Side-chain swaps in a nanobody against an HPt domain-containing protein

An aspartate in a loop between helices is the landmark of this site on the target, an HPt domain-containing protein from Saccharospirillum. Every structure and binding verdict here is computed rather than measured.

Target sequence: MSEQNPEPSDHLDEATLNELEALLEDDFVDLVETFLKDAQVRYDELAQTVKSTVAEDIRRAAHSFKGSSLNVGATRLAALCRELEDHAREGRIVYAKELLENIHHEMTVVDTLFRQRYL

Starting nanobody: EVQLVESGGGVVQPGGSLRLSCAASGFTIGLYRMYWYRQAAGIERELIASITSKGTTKYVDSVKGRFTISRDNSENTMYLQMNSLRAEDTGLYYCARRQVDLATITPTIGYWGQGTLVTVSS

The two are predicted to dock like this:
């Protein structure tokens, strides 16, 4: 059973990460590095779409980043991307800058945790 | 950005020895399972040896006892020591690393060197 409220579990799905580590063994380090590189690319693309204020572009970029984040158990990052995706789907871009800032902060938290723990 | 460069190949008599090197850049070689493959003319690439991040080695039967895989993490380089070489060891030797596809979470061989030629002839 997972323990209540250690700070890393607020950001990451520990069960998913443990399963991935067991499944991939030595290849798990590559997954982590690939995700961190992908996350930076996804964030940069998302930031450009927020600057453009084109709601469909924001939705698409947020959806993609959400998917990548879920695949590695970065569940808080995925939830922030989902929130931005949902707003963009409805044409509501007024919150996009604030959500982008929260996404960037969470991405740096995940980056730090992953590097400290696995790299 | 990930790059693998093999060297050390050459022409050698049967019974001779060669040491191949695989210099890695763009990643820390000691964190990954690394592979040596070889390819003789007209044949598909054959896996011949691997070394895990923890140093566990594995060899195909045809090279076991003759070839030794190793690495030097301070030089970010993997080696293949080949002793008691035979004519059938002639071929192009590659080092390789896998990568994981984020969408499918499956490992594939994602990175190859260009190869170094070993010729064993009288």
């Amino acid at each position: 059973m997972s323990e209540q409220n250690p700070e890393p579990s607020d950001h990451l799905d520990e069960a998913t990460l443990n399963e991935l580590e067991a499944l991939l063994e030595d290849d798990f380090v590559d997954l982590v590095e690939t995700f961190l590189k992908d996350a930076q690319v996804r964030y940069d693309e998302l930031a450009q779409t927020v600057k453009s204020t084109v709601a469909e572009d924001i939705r698409r970029a947020a959806h993609s980043f959400k998917g990548s984040s879920l695949n590695v158990g970065a569940t808080r990052l995925a939830a922030l991307c989902r929130e931005l995706e949902d707003h963009a789907r409805e044409g509501r871009i007024v919150y996009a800058k604030e959500l982008l800032e929260n996404i960037h902060h969470e991405m740096t938290v995940v980056d730090t945790l992953f590097r400290q723990r696995y790299l | 950005e990930v790059q693998l460069v093999e060297s050390g190949g050459g022409v050698v008599q049967p019974g001779g020895s060669l040491r191949l090197s695989c210099a890695a850049s763009g990643f820390t070689i000691g964190l990954y399972r690394m592979y040596w493959y070889r390819q003789a003319a007209g044949i598909e690439r054959e896996l011949i040896a691997s070394i895990t991040s923890k140093g566990t080695t594995k060899y195909v039967d045809s090279v076991k006892g003759r070839f030794t895989i190793s690495r030097d993490n301070s030089e970010n380089t993997m080696y293949l020591q080949m002793n008691s070489l035979r004519a059938e060891d002639t071929g192009l030797y590659y080092c390789a690393r896998r990568q994981v596809d984020l969408a499918t979470i499956t490992p594939t061989i994602g990175y190859w060197g260009q190869g170094t030629l070993v010729t064993v002839s009288s």

Numbering is sequential along each chain, with no antibody scheme. Target residues are marked as such, like the loop aspartate, target D26; all others belong to the binder. Each mutant is made from and compared with the parent, the best design so far.

1. Does Y32R in CDR1 weaken or strengthen the binder's grip? Prediction: Strengthens it. The tyrosine rests against target V29 and D30 and hydrogen-bonds to target E33. Arginine keeps the valine contact and forms salt bridges with both acids, probably a better match for this negatively charged helix. K-free CDR3 also gains a salt bridge, from R97 to target E33. This mutant becomes the parent.

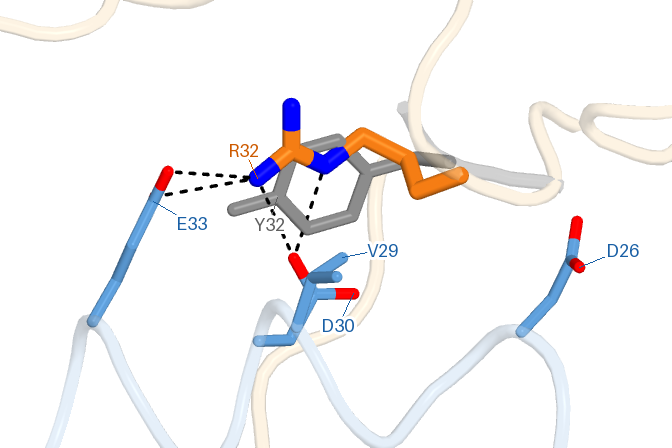
Y32R with target D26, V29, D30 and E33, the old side chain gray, the new one orange and target residues blue. These views use one predicted model apiece and draw its polar contacts as dashes; the text counts only contacts that most of the models share.

2. Any binding penalty from R32H? Prediction: None, and no bonus either. Histidine replaces the salt bridges to target D30 and E33 with hydrogen bonds. Polar contact with both acids may therefore matter more than a full positive charge. The parent keeps R32.

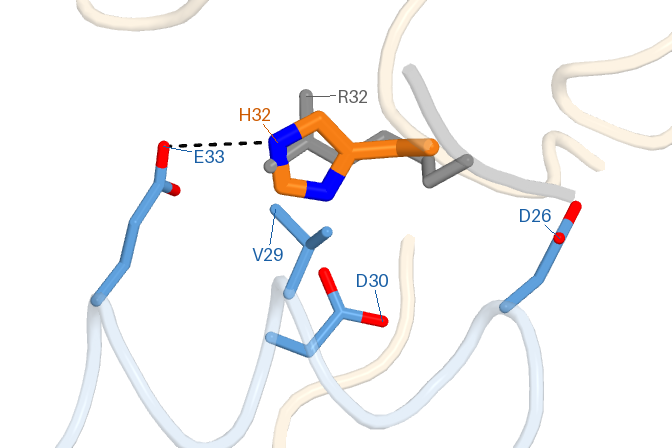
R32H with target D26, V29, D30 and E33.

3. Is the mutant with R98N and V100Y in CDR3 a weaker or stronger partner for the target? Prediction: Much weaker, it appears. Position 98 trades its salt bridge to target D27 for simple contact with target D30. The tyrosine reaches further than valine, to target L24 and T34, but P107 loses its contacts. Lost charge or added bulk could be responsible, and neither swap is kept.

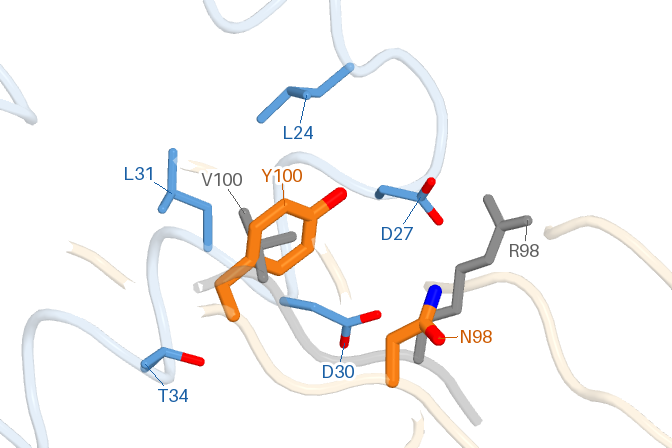
R98N and V100Y with target L24, D27, D30, L31 and T34.

4. Will the target be bound less tightly after S53N in CDR2? Prediction: Yes, less tightly. Asparagine keeps the backbone hydrogen bond to target D26 but loses the one made by serine's side chain. The short hydroxyl seems to fit this aspartate better, and S53 stays.

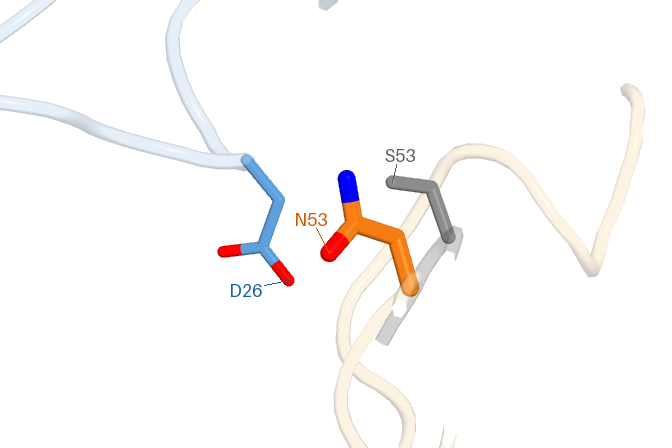
S53N with target D26.

5. Is R33S in CDR1 worth making? Prediction: Probably, yes; a gain in binding is expected. Arginine lies against target D26 with a backbone hydrogen bond but no salt bridge. Serine keeps those contacts and adds a side-chain hydrogen bond, suggesting that a well-placed hydroxyl does more than an unpaired charge. This mutant becomes the parent.

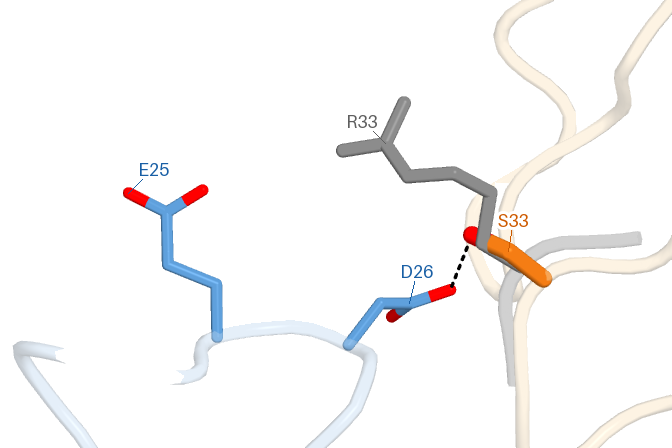
R33S with target E25 and D26.

6. Does T28R in CDR1 weaken or strengthen the grip? Prediction: Neither, the grip is essentially unchanged. Neither threonine nor arginine makes lasting contact with the target, so the added charge apparently finds no partner. The swap is dropped.

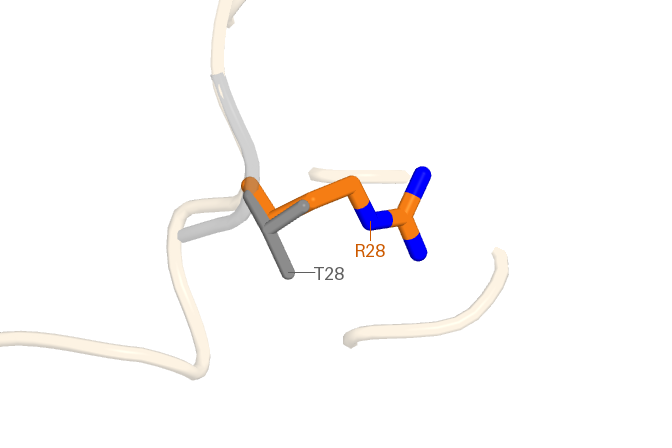
T28R, with no target residue near enough to draw.

7. Any binding penalty from R32I together with A103K in CDR3? Prediction: Yes, a large penalty. Isoleucine still touches target V29 but cannot form salt bridges with target D30 and E33. Position 103 only grazes target N71 before and after. The lost bridges are the likelier cause, though the swaps are not tested separately. The parent stands.

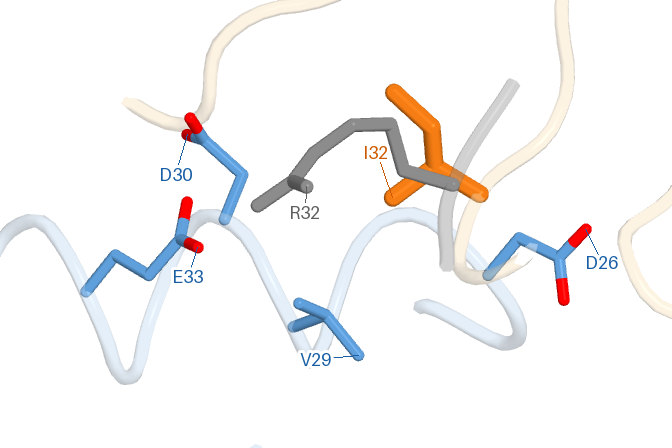
R32I with target D26, V29, D30 and E33.

8. Is the mutant with R32Y and the CDR3 swap P107V a weaker or stronger partner? Prediction: Weaker, it appears. Tyrosine offers a hydrogen bond to target E33 in place of arginine's salt bridges. Valine keeps proline's contact with target D27 but loses target L24. Either loss may contribute, and both swaps are dropped.

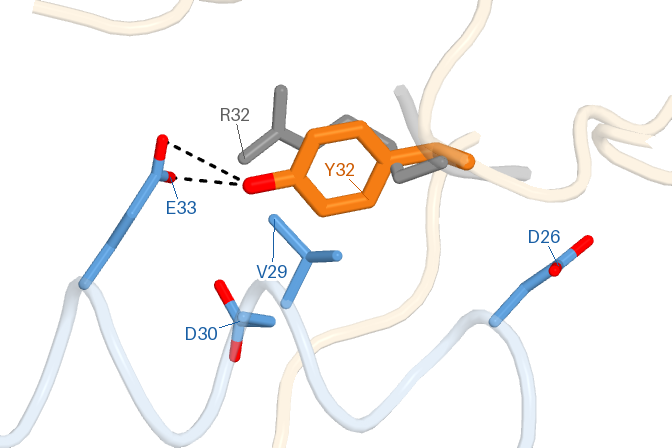
R32Y with target D26, V29, D30 and E33.

9. Will the target be bound less tightly after R97K in CDR3? Prediction: No, about equally tightly. Arginine forms salt bridges with target D30 and E33, while lysine here reaches only the aspartate. That pairing seems to be enough. The parent is unchanged.

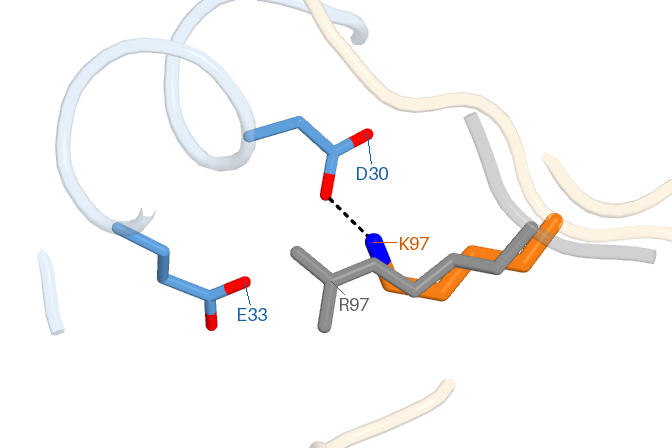
R97K with target D30 and E33.

10. Is P107V worth making alone? Prediction: Probably not; binding is expected to fall sharply. Contact with target L24 goes again, R98 loses its salt bridge to target D27, and V100 leaves target D30. Proline's rigid ring may hold CDR3 in shape. The milder fall in mutant 8, which keeps that bridge but also carries R32Y, is not fully explained by the contacts. P107 stays.

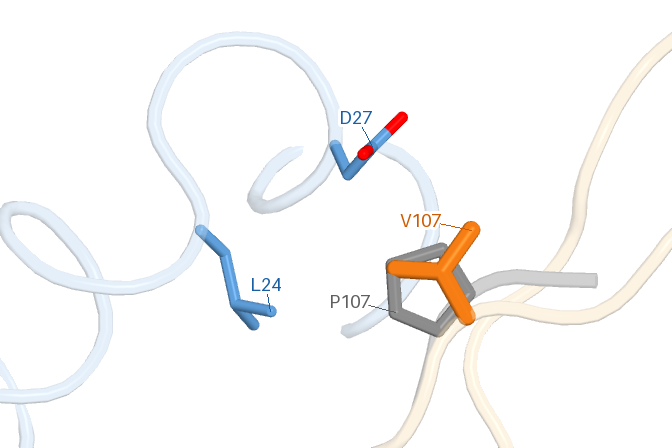
P107V with target L24 and D27.

11. Do L31R and R32H together in CDR1 weaken or strengthen the grip? Prediction: They weaken it. In the parent, L31 rests on target L119 and R32 pairs with target D30 and E33. Both new side chains merely brush the surface. Since R32H alone is neutral in an earlier parent, suspicion falls on L31R or the combination. Neither is kept.

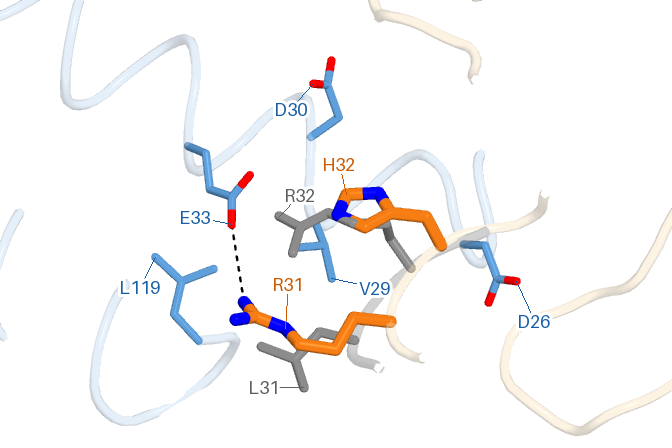
L31R and R32H with target D26, V29, D30, E33 and L119.

12. Any binding penalty from S53N now that the parent has S33? Prediction: Yes, a penalty. Serine's hydrogen bonds to target D26 give way to a glancing contact, and S33 sits less snugly against that aspartate. Asparagine fares worse in both parents, perhaps because it is too long for the space. S53 stays.

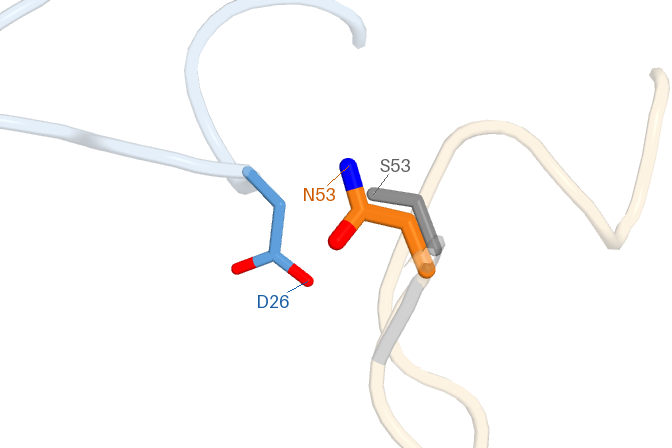
S53N with target D26.

13. Is the mutant with R32Y and the CDR3 swap L102Y a weaker or stronger partner? Prediction: Much weaker, it appears. In the parent, R32 makes its salt bridges and L102 nestles against target T34, F35 and D38. The mutant cannot be placed reliably on the target, so its contacts are unknown. A bulky ring at 102 may compound the loss of the arginine. The parent stands.

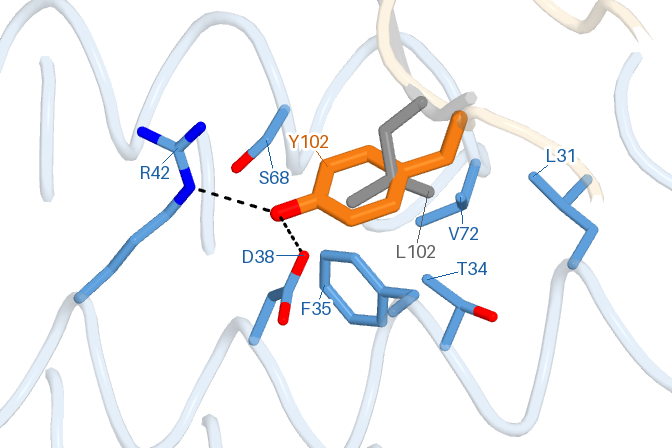
L102Y with target L31, T34, F35, D38, R42, S68 and V72.

14. Will the target be bound less tightly after R32Y and S33T? Prediction: Yes, far less tightly. Tyrosine again gives up the salt bridges. Threonine keeps serine's hydrogen bonds to target D26 but not its close packing, and L102 loses target T34. Undoing Y32R probably accounts for some of the fall, while threonine's share is uncertain. Both swaps are dropped.

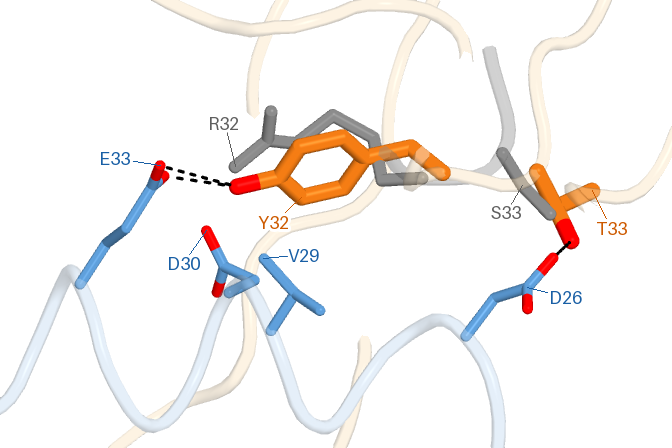
R32Y and S33T with target D26, V29, D30 and E33.

15. Is R32E worth making? Prediction: Probably not; a steep drop in binding is expected. No trustworthy bound structure emerges. The swap puts a negative charge where arginine pairs with target D30 and E33, so repulsion is the likely reason. R32 stays.

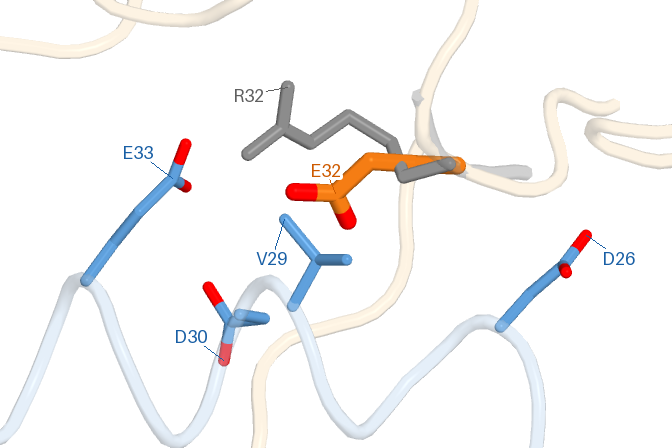
R32E with target D26, V29, D30 and E33.

16. Do R97K and L102V together weaken or strengthen the grip? Prediction: They strengthen it. Lysine this time keeps the salt bridges to target D30 and E33. Valine retains leucine's contacts with target T34 and F35 and the backbone hydrogen bond to target N71, but touches target S68 instead of target D38. I105 also gains contact with target L31. Since R97K alone is neutral, the gain probably comes from a better fit of the smaller valine, alone or with the lysine. This mutant becomes the parent.

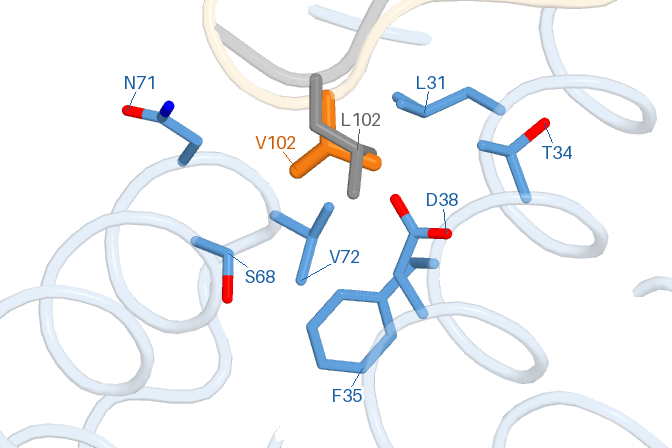
L102V with target L31, T34, F35, D38, S68, N71 and V72.

17. Any binding penalty from Q99R in CDR3? Prediction: None, and no bonus either. Glutamine only skims target D30 and T34. Arginine skims target D38 as well but forms no salt bridge, so being near acids is apparently not enough. The parent keeps Q99.

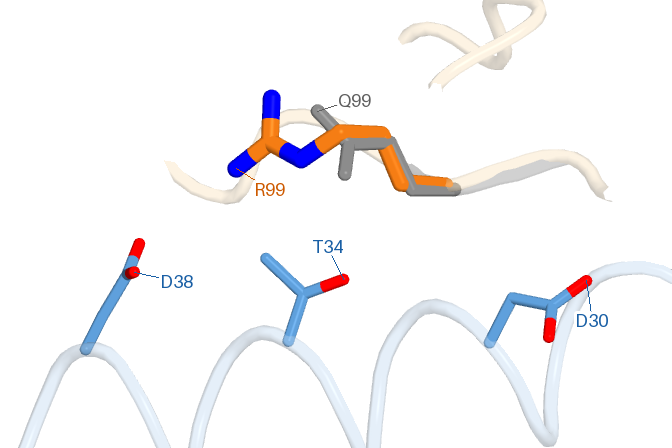
Q99R with target D30, T34 and D38.

The best design overall is mutant 16, which carries Y32R, R33S, R97K and L102V. It is predicted to bind far better than the starting nanobody, and its interface is modelled with confidence.

Final sequence: EVQLVESGGGVVQPGGSLRLSCAASGFTIGLRSMYWYRQAAGIERELIASITSKGTTKYVDSVKGRFTISRDNSENTMYLQMNSLRAEDTGLYYCAKRQVDVATITPTIGYWGQGTLVTVSS

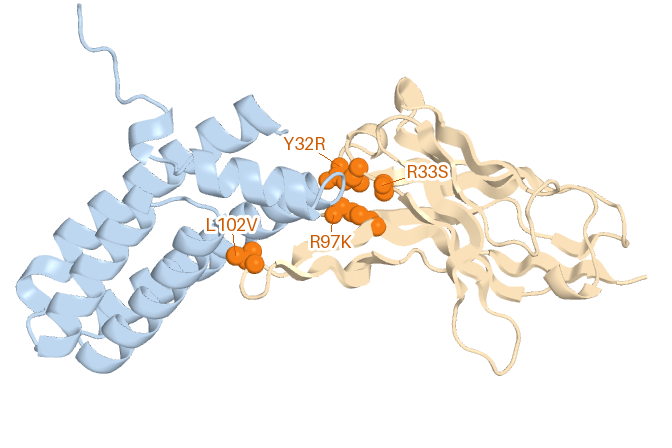
The whole final complex, with the target pale blue, the binder pale orange and the side chains that differ from the start as orange spheres.

Against this target, the predictions favor positive side chains that pair directly with the acidic helix: R32 and K97 with target D30 and E33, and R98 with target D27. As lone swaps, histidine at 32 and lysine at 97 each do about as well as arginine. At target D26 in the loop, they favor small hydrogen-bond donors, namely serines at 33 and 53.

For the neighboring nonpolar surface, they favor compact hydrophobic side chains in CDR3. V100 and I105 cover target L24 and L31, V102 meets target T34 and F35, and P107 rests on target L24 and D27. Backbone hydrogen bonds tie V102 and A103 to target N71.

The predictions argue against an acid at 32, asparagine at 53 and valine in place of P107, and tyrosine at 32 is poorer than arginine. Isoleucine at 32, arginine at 31, asparagine at 98 and tyrosine at 100 or 102 are also suspect, though seen only in paired swaps. Extra positive charge without a firm partner, as at 28 or 99, brings no predicted gain.